Side-chain replacements in a minibinder against MraZ

A binder for the transcriptional regulator MraZ from Myxococcia faces a surface of strands, helices and loops in which charged and nonpolar groups lie side by side. The chemical problem is to displace water from that surface while compensating for the interactions the water provided. All structures and changes in binding described here are predictions, and none has been measured.

Target sequence: MFHGQVRTSVDHKGRTSVPSNFRSELTDTDERGFAVAQSLDPCLVAYPTARWRDFGQRLAAMAAEHDPAARMARRWYLGGTFALAVDGQGRVLLPPALRAWAGVGKEVVWVGVGDHLEIWDPERFSEVQRTVLTDPAAVAKALAEKGL

Starting binder, 73 residues: MGPVDRLLYELNAIIIEAIERGDELLLRFGYRAQVAELRISDENEDASDEELARLWEAEVARLRAEYEAARRR

Here is the predicted structure of the unmutated complex.
Amino acid sequence: MFHGQVRTSVDHKGRTSVPSNFRSELTDTDERGFAVAQSLDPCLVAYPTARWRDFGQRLAAMAAEHDPAARMARRWYLGGTFALAVDGQGRVLLPPALRAWAGVGKEVVWVGVGDHLEIWDPERFSEVQRTVLTDPAAVAKALAEKGL
Amino acid sequence: MGPVDRLLYELNAIIIEAIERGDELLLRFGYRAQVAELRISDENEDASDEELARLWEAEVARLRAEYEAARRR
Repeated sequence: MFHGQVRTSVDHKGRTSVPSNFRSELTDTDERGFAVAQSLDPCLVAYPTARWRDFGQRLAAMAAEHDPAARMARRWYLGGTFALAVDGQGRVLLPPALRAWAGVGKEVVWVGVGDHLEIWDPERFSEVQRTVLTDPAAVAKALAEKGL
Repeated sequence: MGPVDRLLYELNAIIIEAIERGDELLLRFGYRAQVAELRISDENEDASDEELARLWEAEVARLRAEYEAARRR
């Protein structure tokens, strides 16, 4: 289970280190890579390769239904996904398209959200956190609606 | 779109297909090809984008030949 927040630098080519605590969650039998996609939030989502197959199967099941929203979600996620290998130094290369979507500059914040990671521009993430602190009742209401 | 970007998108399509099908041999090729770009870029910090693309394409061709040989087994 991924949890916590870690900041890493991004070099001029878009390379950034995967935090070591998150890399340790990858099994020895994995290809040591992530599927990284644009999120509906202004960030990226990153799934280990094995977990992406599960997510992709859920997306495919949605598209089998005659539901325009399901087709749009499938197009958005599958069409905007990159499979990124983790190199021997623990780095991934964030493609220009993903950096542009997330507004990534010289740093990112990696956020563990259970079965996957999010990758944020630090200023964008600060804005989200500030919204939570400004209206904690709205957050509590949303959690209650999900049975939490 | 430059030649490095074109190869990146082509490899990405291959890797995504391998993941969706559970094709471990194809996936290994795709990841090795992608990691090769990172290594080649590190080893050639002063190279032009055109030279990096040539070096990367040559390595991808070598890895593809290994993949094809393994597939024929």

Each variant is compared with its parent, the best design up to that point. Replacements are always in the binder. The starting design has no reliable placement on the target, so its residues have no assignable contacts.

The first variant combines L8F in helix 1 with D42V in helix 2. Computed binding goes down. The variant has a larger hydrophobic side chain and one less charge, but no settled complex to explain the loss.

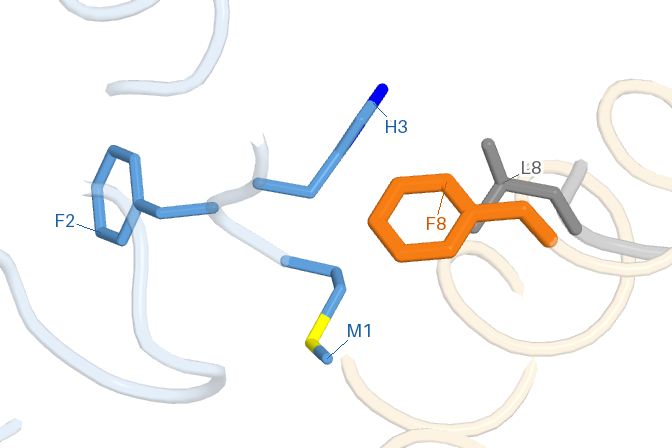
L8F near target Met1, Phe2 and His3, with the parent overlaid on the variant's pose, the old side chain gray, the new one orange and target residues blue. Throughout, dashed lines are the polar contacts of just the one model drawn; some don't hold up in repeat predictions, and the text doesn't count them.

L27F and D42N put an aromatic ring and a neutral amide into helix 2. This variant is less likely to bind, by the model. Its placement remains uncertain, as does the cause.

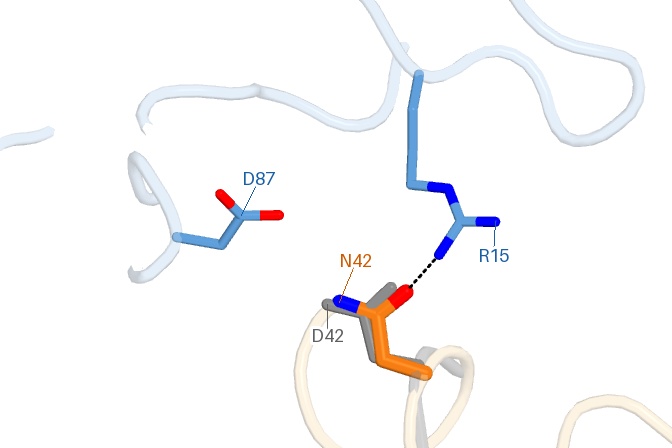
D42N near target Arg15 and Asp87, with the parent overlaid on the variant's pose.

E37D shortens an acidic side chain in helix 2. Computed binding is essentially unchanged, and no definite arrangement emerges.

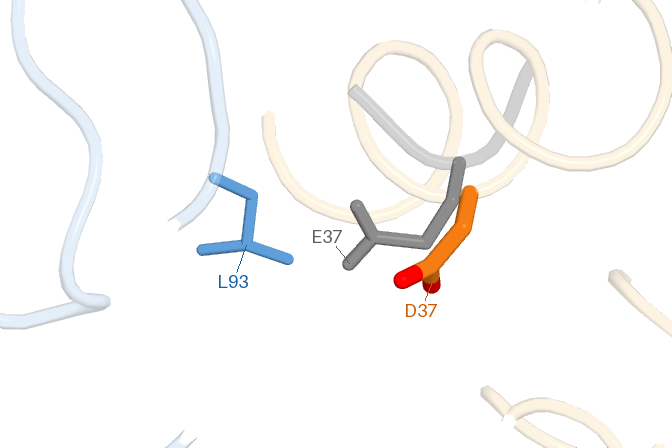
E37D beside target Leu93.

G22P places a rigid residue in a loop, while Y31F removes a hydroxyl from helix 2. Predicted binding stays about level, again without a dependable pose.

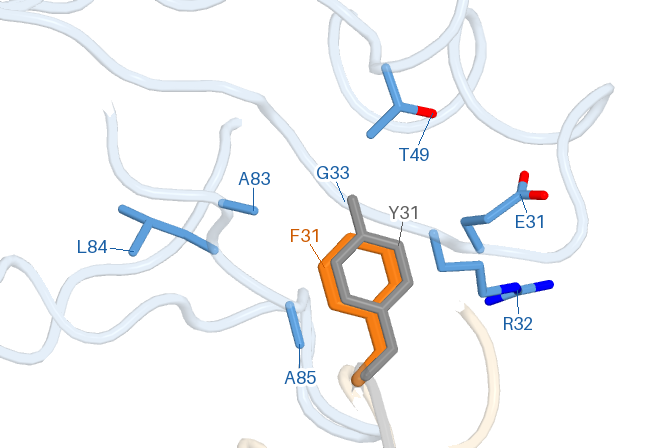
Y31F among target Glu31, Gly33, Thr49 and Ala85.

Q34I makes a helix 2 position nonpolar, and E45N neutralizes a loop charge. Computed binding falls, with no trustworthy contacts to show why. The starting design remains the parent.

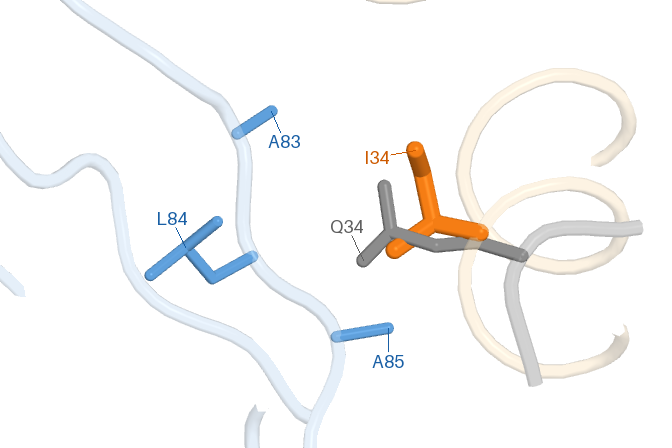
Q34I beside target Ala83, Leu84 and Ala85.

D5E lengthens an acid in helix 1, and L38M exchanges a branched side chain in helix 2 for an unbranched one. Computed binding goes up sharply, and both replacements are carried forward. The binder now has a defined position. Met38 rests against target Arg15, Asp87 and Leu93, and its backbone hydrogen-bonds to that arginine, whereas Glu5 only grazes target Pro96. Flexible methionine may fit this patch better than leucine, although the two replacements are not tested separately.

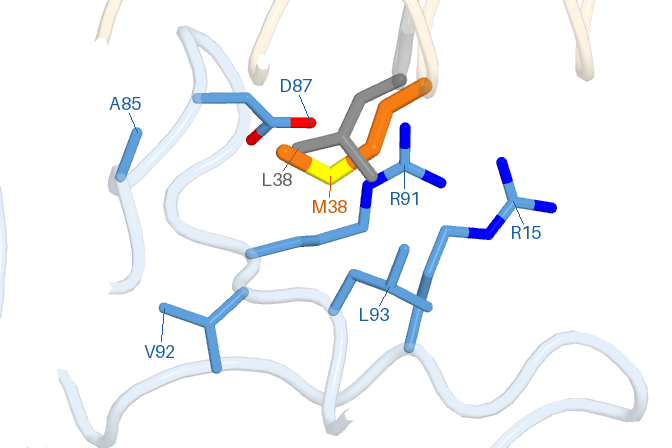
L38M among target Arg15, Asp87, Val92 and Leu93.

N12R and S41W enlarge two polar residues. In the parent, Asn12 of helix 1 hydrogen-bonds to the backbone of target Thr81 and Ala83 and touches target Phe82, while Ser41 of helix 2 hydrogen-bonds to target Lys13. The variant is far less likely to bind, by the model, and loses its defined placement. Bulky side chains plausibly cannot reproduce these close polar contacts.

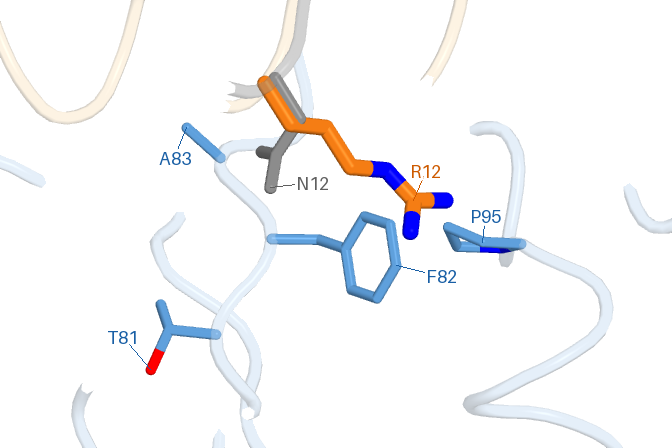
N12R overlaid on the parent's pose, near target Thr81, Phe82 and Ala83.

A33G alters a helix 2 residue without a persistent target contact, and M38L restores leucine where methionine meets target Arg15, Asp87 and Leu93. Computed binding drops steeply, and the pose becomes unreliable. This fits a preference for methionine, but glycine may also destabilize the helix.

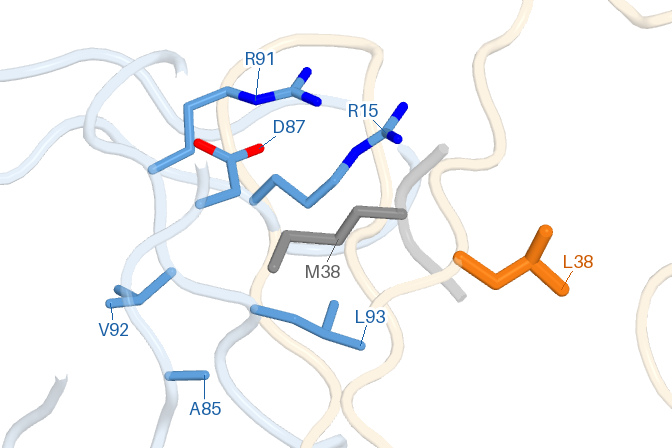
M38L overlaid on the parent's pose, near target Arg15, Asp87 and Leu93.

The next variant carries Y31N and D42S. The parent's Tyr31 lies against target Arg32, Gly33 and Ala85 and hydrogen-bonds to target Thr49; its Asp42 forms salt bridges with target Arg15 and Arg91. By the model, binding becomes much less likely, with no settled complex. Losing the ring's broad surface, the charge pairing or both could account for this.

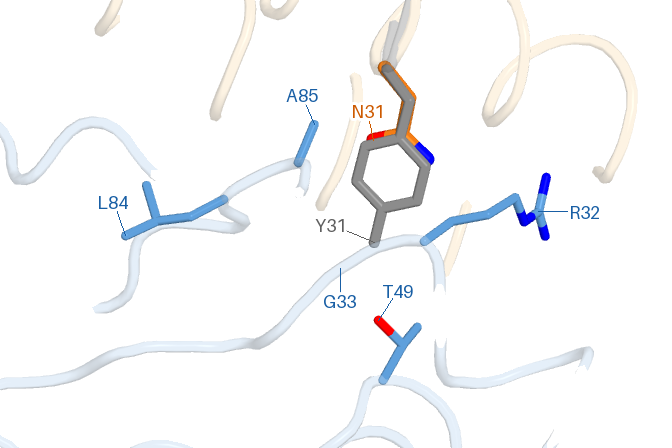
Y31N overlaid on the parent's pose, near target Arg32, Gly33, Thr49 and Ala85.

Y31D and M38D put acids in place of that same ring and of the methionine beside target Asp87 and Leu93. Computed binding goes down greatly, and the binder cannot be placed with confidence. Burying short carboxylates is probably costly, and target Asp87 may repel the one at position 38.

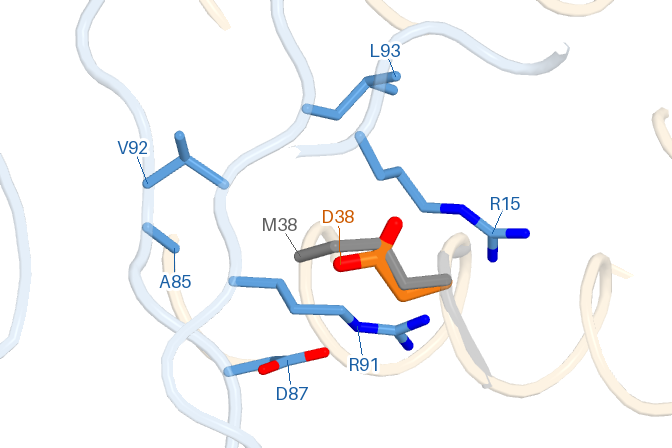
M38D overlaid on the parent's pose, near target Arg15, Asp87 and Leu93.

E5H replaces the glutamate that brushes target Pro96. Computed binding declines. His5 finds no lasting partner, and the hydrogen bond from the Met38 backbone to target Arg15 disappears. The faint local contact does not explain the loss, so an indirect effect on charge balance or seating is possible.

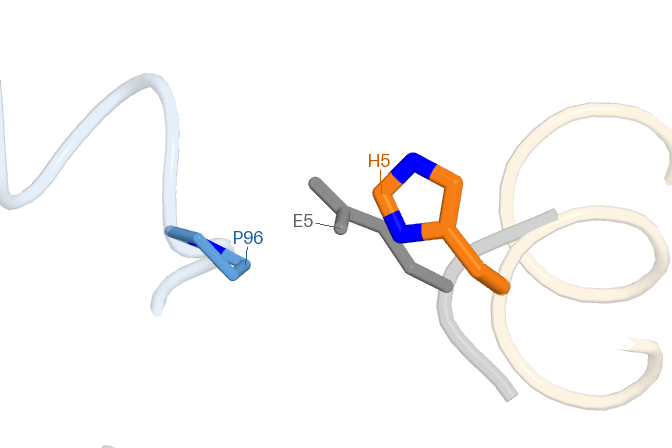
E5H near target Pro96.

E5K reverses the charge near target Pro96, and Y9Q removes a helix 1 ring that leans on target Phe82. The model makes this variant less likely to bind. Neither new residue keeps a target contact. Given the histidine result, losing Glu5 may be enough to explain the decline.

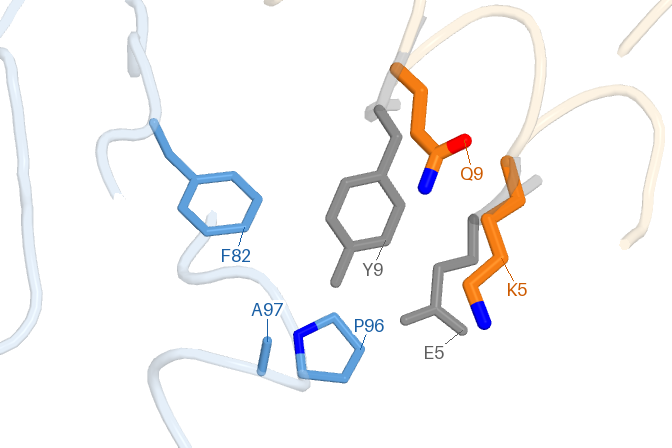
Y9Q and E5K near target Phe82, Pro96 and Ala97.

N12Y alone replaces the amide that bonds to the backbone of target Thr81 and Ala83. Computed binding falls sharply. Tyr12 lies against target Phe82 and Leu84, but the amide's hydrogen bonds are gone, as is the bond between the Met38 backbone and target Arg15. Added aromatic contact apparently cannot substitute for a compact partner to the target's backbone.

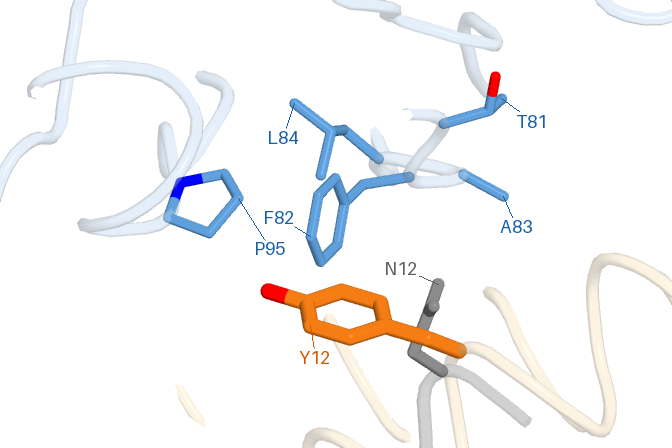
N12Y among target Thr81, Phe82, Ala83 and Leu84.

Y9I and D42V substitute branched nonpolar residues for the ring on target Phe82 and the acid paired with target Arg15 and Arg91. Predicted binding is far weaker, and the pose is no longer clear. The lost salt bridges are a likely cause, since every variant lacking Asp42 fares worse, though each also carries another replacement.

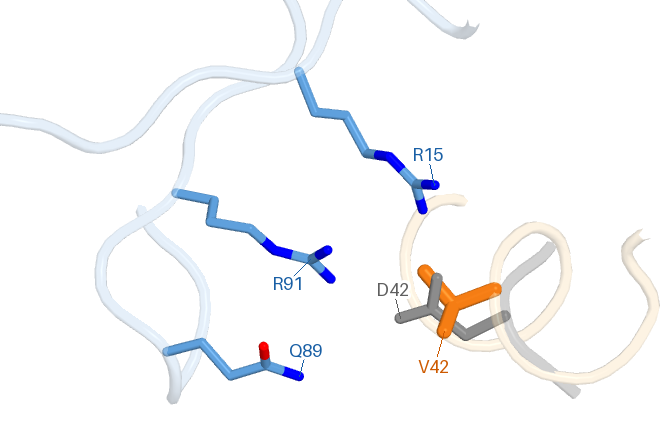
D42V overlaid on the parent's pose, near target Arg15, Gln89 and Arg91.

E5Q neutralizes the acid near target Pro96, and V35S replaces a helix 2 valine that sits against target Asp87. Computed binding goes down by a large margin. Gln5 has no regular contact, and Ser35 only skims target Ala85. Binder Ile19 gains contact with target Arg53, but Met38 loses its backbone bond to target Arg15. Reduced packing at position 35 may compound the loss of the acid.

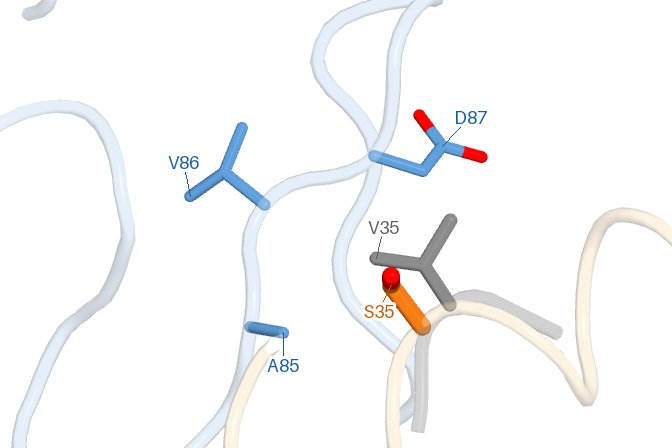
V35S beside target Ala85, Val86 and Asp87.

E20L replaces a helix 1 glutamate that has no consistent target partner. Computed binding goes up, and this variant becomes the parent. Leu20 nestles against Trp52, Gly56 and Gln57 of a target helix, and its backbone hydrogen-bonds to that glutamine. Binder Ile19 also reaches target Arg53, while binder Ile16 loses contact with target Ala83. Leucine probably covers nonpolar surface that a charged side chain suits poorly.

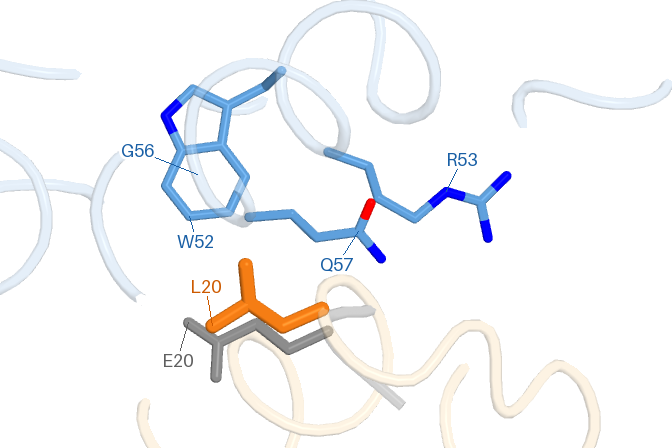
E20L beside target Trp52, Arg53, Gly56 and Gln57.

Y9K exchanges the ring on target Phe82 for a flexible, positive side chain. The variant is about as likely to bind as its parent, by the model, and is not kept. Lys9 makes no sustained contact, suggesting that the ring contributes little.

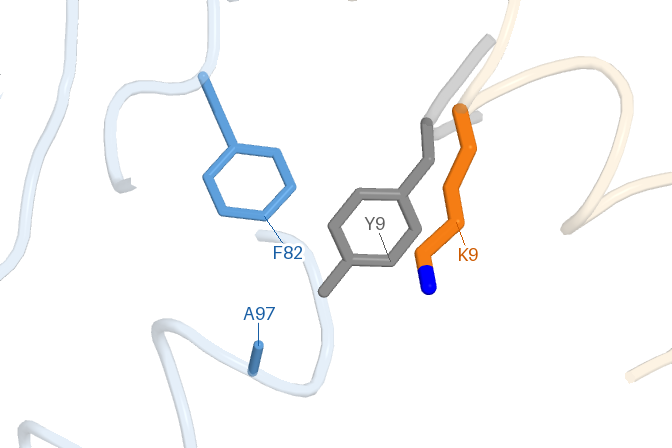
Y9K near target Phe82 and Ala97.

I19L and E24R come next. The parent's Ile19, in helix 1, touches target Thr49, Trp52 and Arg53, and its Glu24, in helix 2, lies near the like charge of target Glu31. Computed binding hardly moves, and the parent stays. Arg24 forms a salt bridge with target Glu31, but Leu19 loses target Arg53, and binder Gln34 no longer rests on target Ala85. Better charge pairing may be offset by poorer packing.

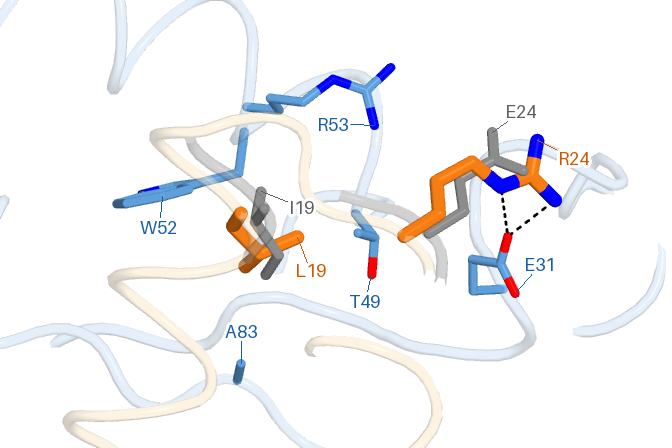
I19L and E24R near target Glu31, Thr49, Trp52 and Arg53.

E24R is then paired with Y31F. The parent's Glu24 faces target Glu31, while its Tyr31 covers target Glu31, Gly33, Ala83 and Ala85 and hydrogen-bonds to target Thr49. Computed binding rises, and both replacements are kept. Arg24 makes a salt bridge with target Glu31, touches target Thr29 and hydrogen-bonds to the backbone of target Asp28. Phe31 gives up the hydroxyl's bond but keeps the ring contacts and adds target Leu84, which binder Gln34 ceases to touch. Turning repulsion into attraction while retaining Ile19 and an aromatic ring is a plausible explanation. Neither replacement earns sole credit, as each also appears in a pair with no clear effect.

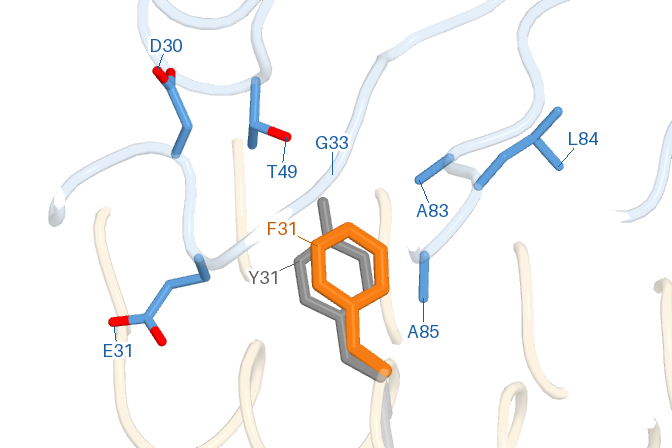
Y31F among target Glu31, Gly33, Thr49, Ala83, Leu84 and Ala85.

This last variant is the best overall. It carries D5E, E20L, E24R, Y31F and L38M, has a confidently modelled interface, and is predicted to be far more likely to bind than the starting design.

Final sequence: MGPVERLLYELNAIIIEAILRGDRLLLRFGFRAQVAEMRISDENEDASDEELARLWEAEVARLRAEYEAARRR

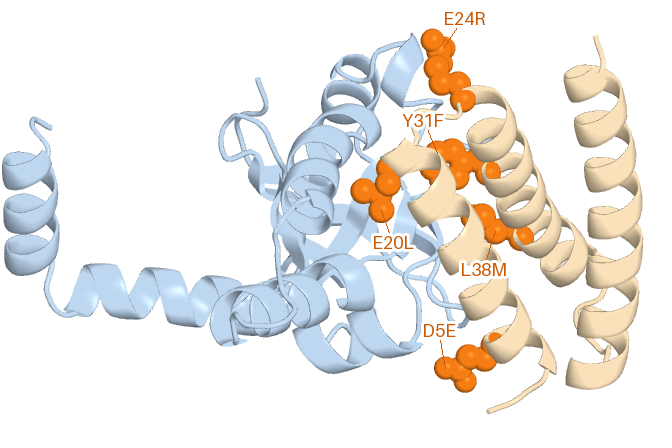
The final complex, with the target pale blue, the binder pale orange and side chains that differ from the start as orange spheres.

On binder helix 1, the predictions favor a compact amide at position 12 to meet the backbone of target Thr81 and Ala83. Aliphatic residues follow, with Ile15 on target Ala83 and Ile16, Ile19 and Leu20 around target Trp52. Glutamate is favored at position 5 for reasons the contacts leave open, while position 9 tolerates lysine.

On binder helix 2, they favor an aromatic ring at position 31 over the target's strands, valine at 35 and flexible methionine at 38. Complementary charges flank this nonpolar center, with Arg24 and Arg28 at target Glu31 and Asp42 at target Arg15 and Arg91. Binder Gln34 adds hydrogen bonds to the backbone of target Ala83 and Ala85, and binder Ser41 bonds to target Lys13. Although much of the evidence comes from paired replacements, the predictions argue against bulky residues at positions 12 and 41, small polar or acidic ones in the nonpolar center, and removal of the acids at 5 and 42.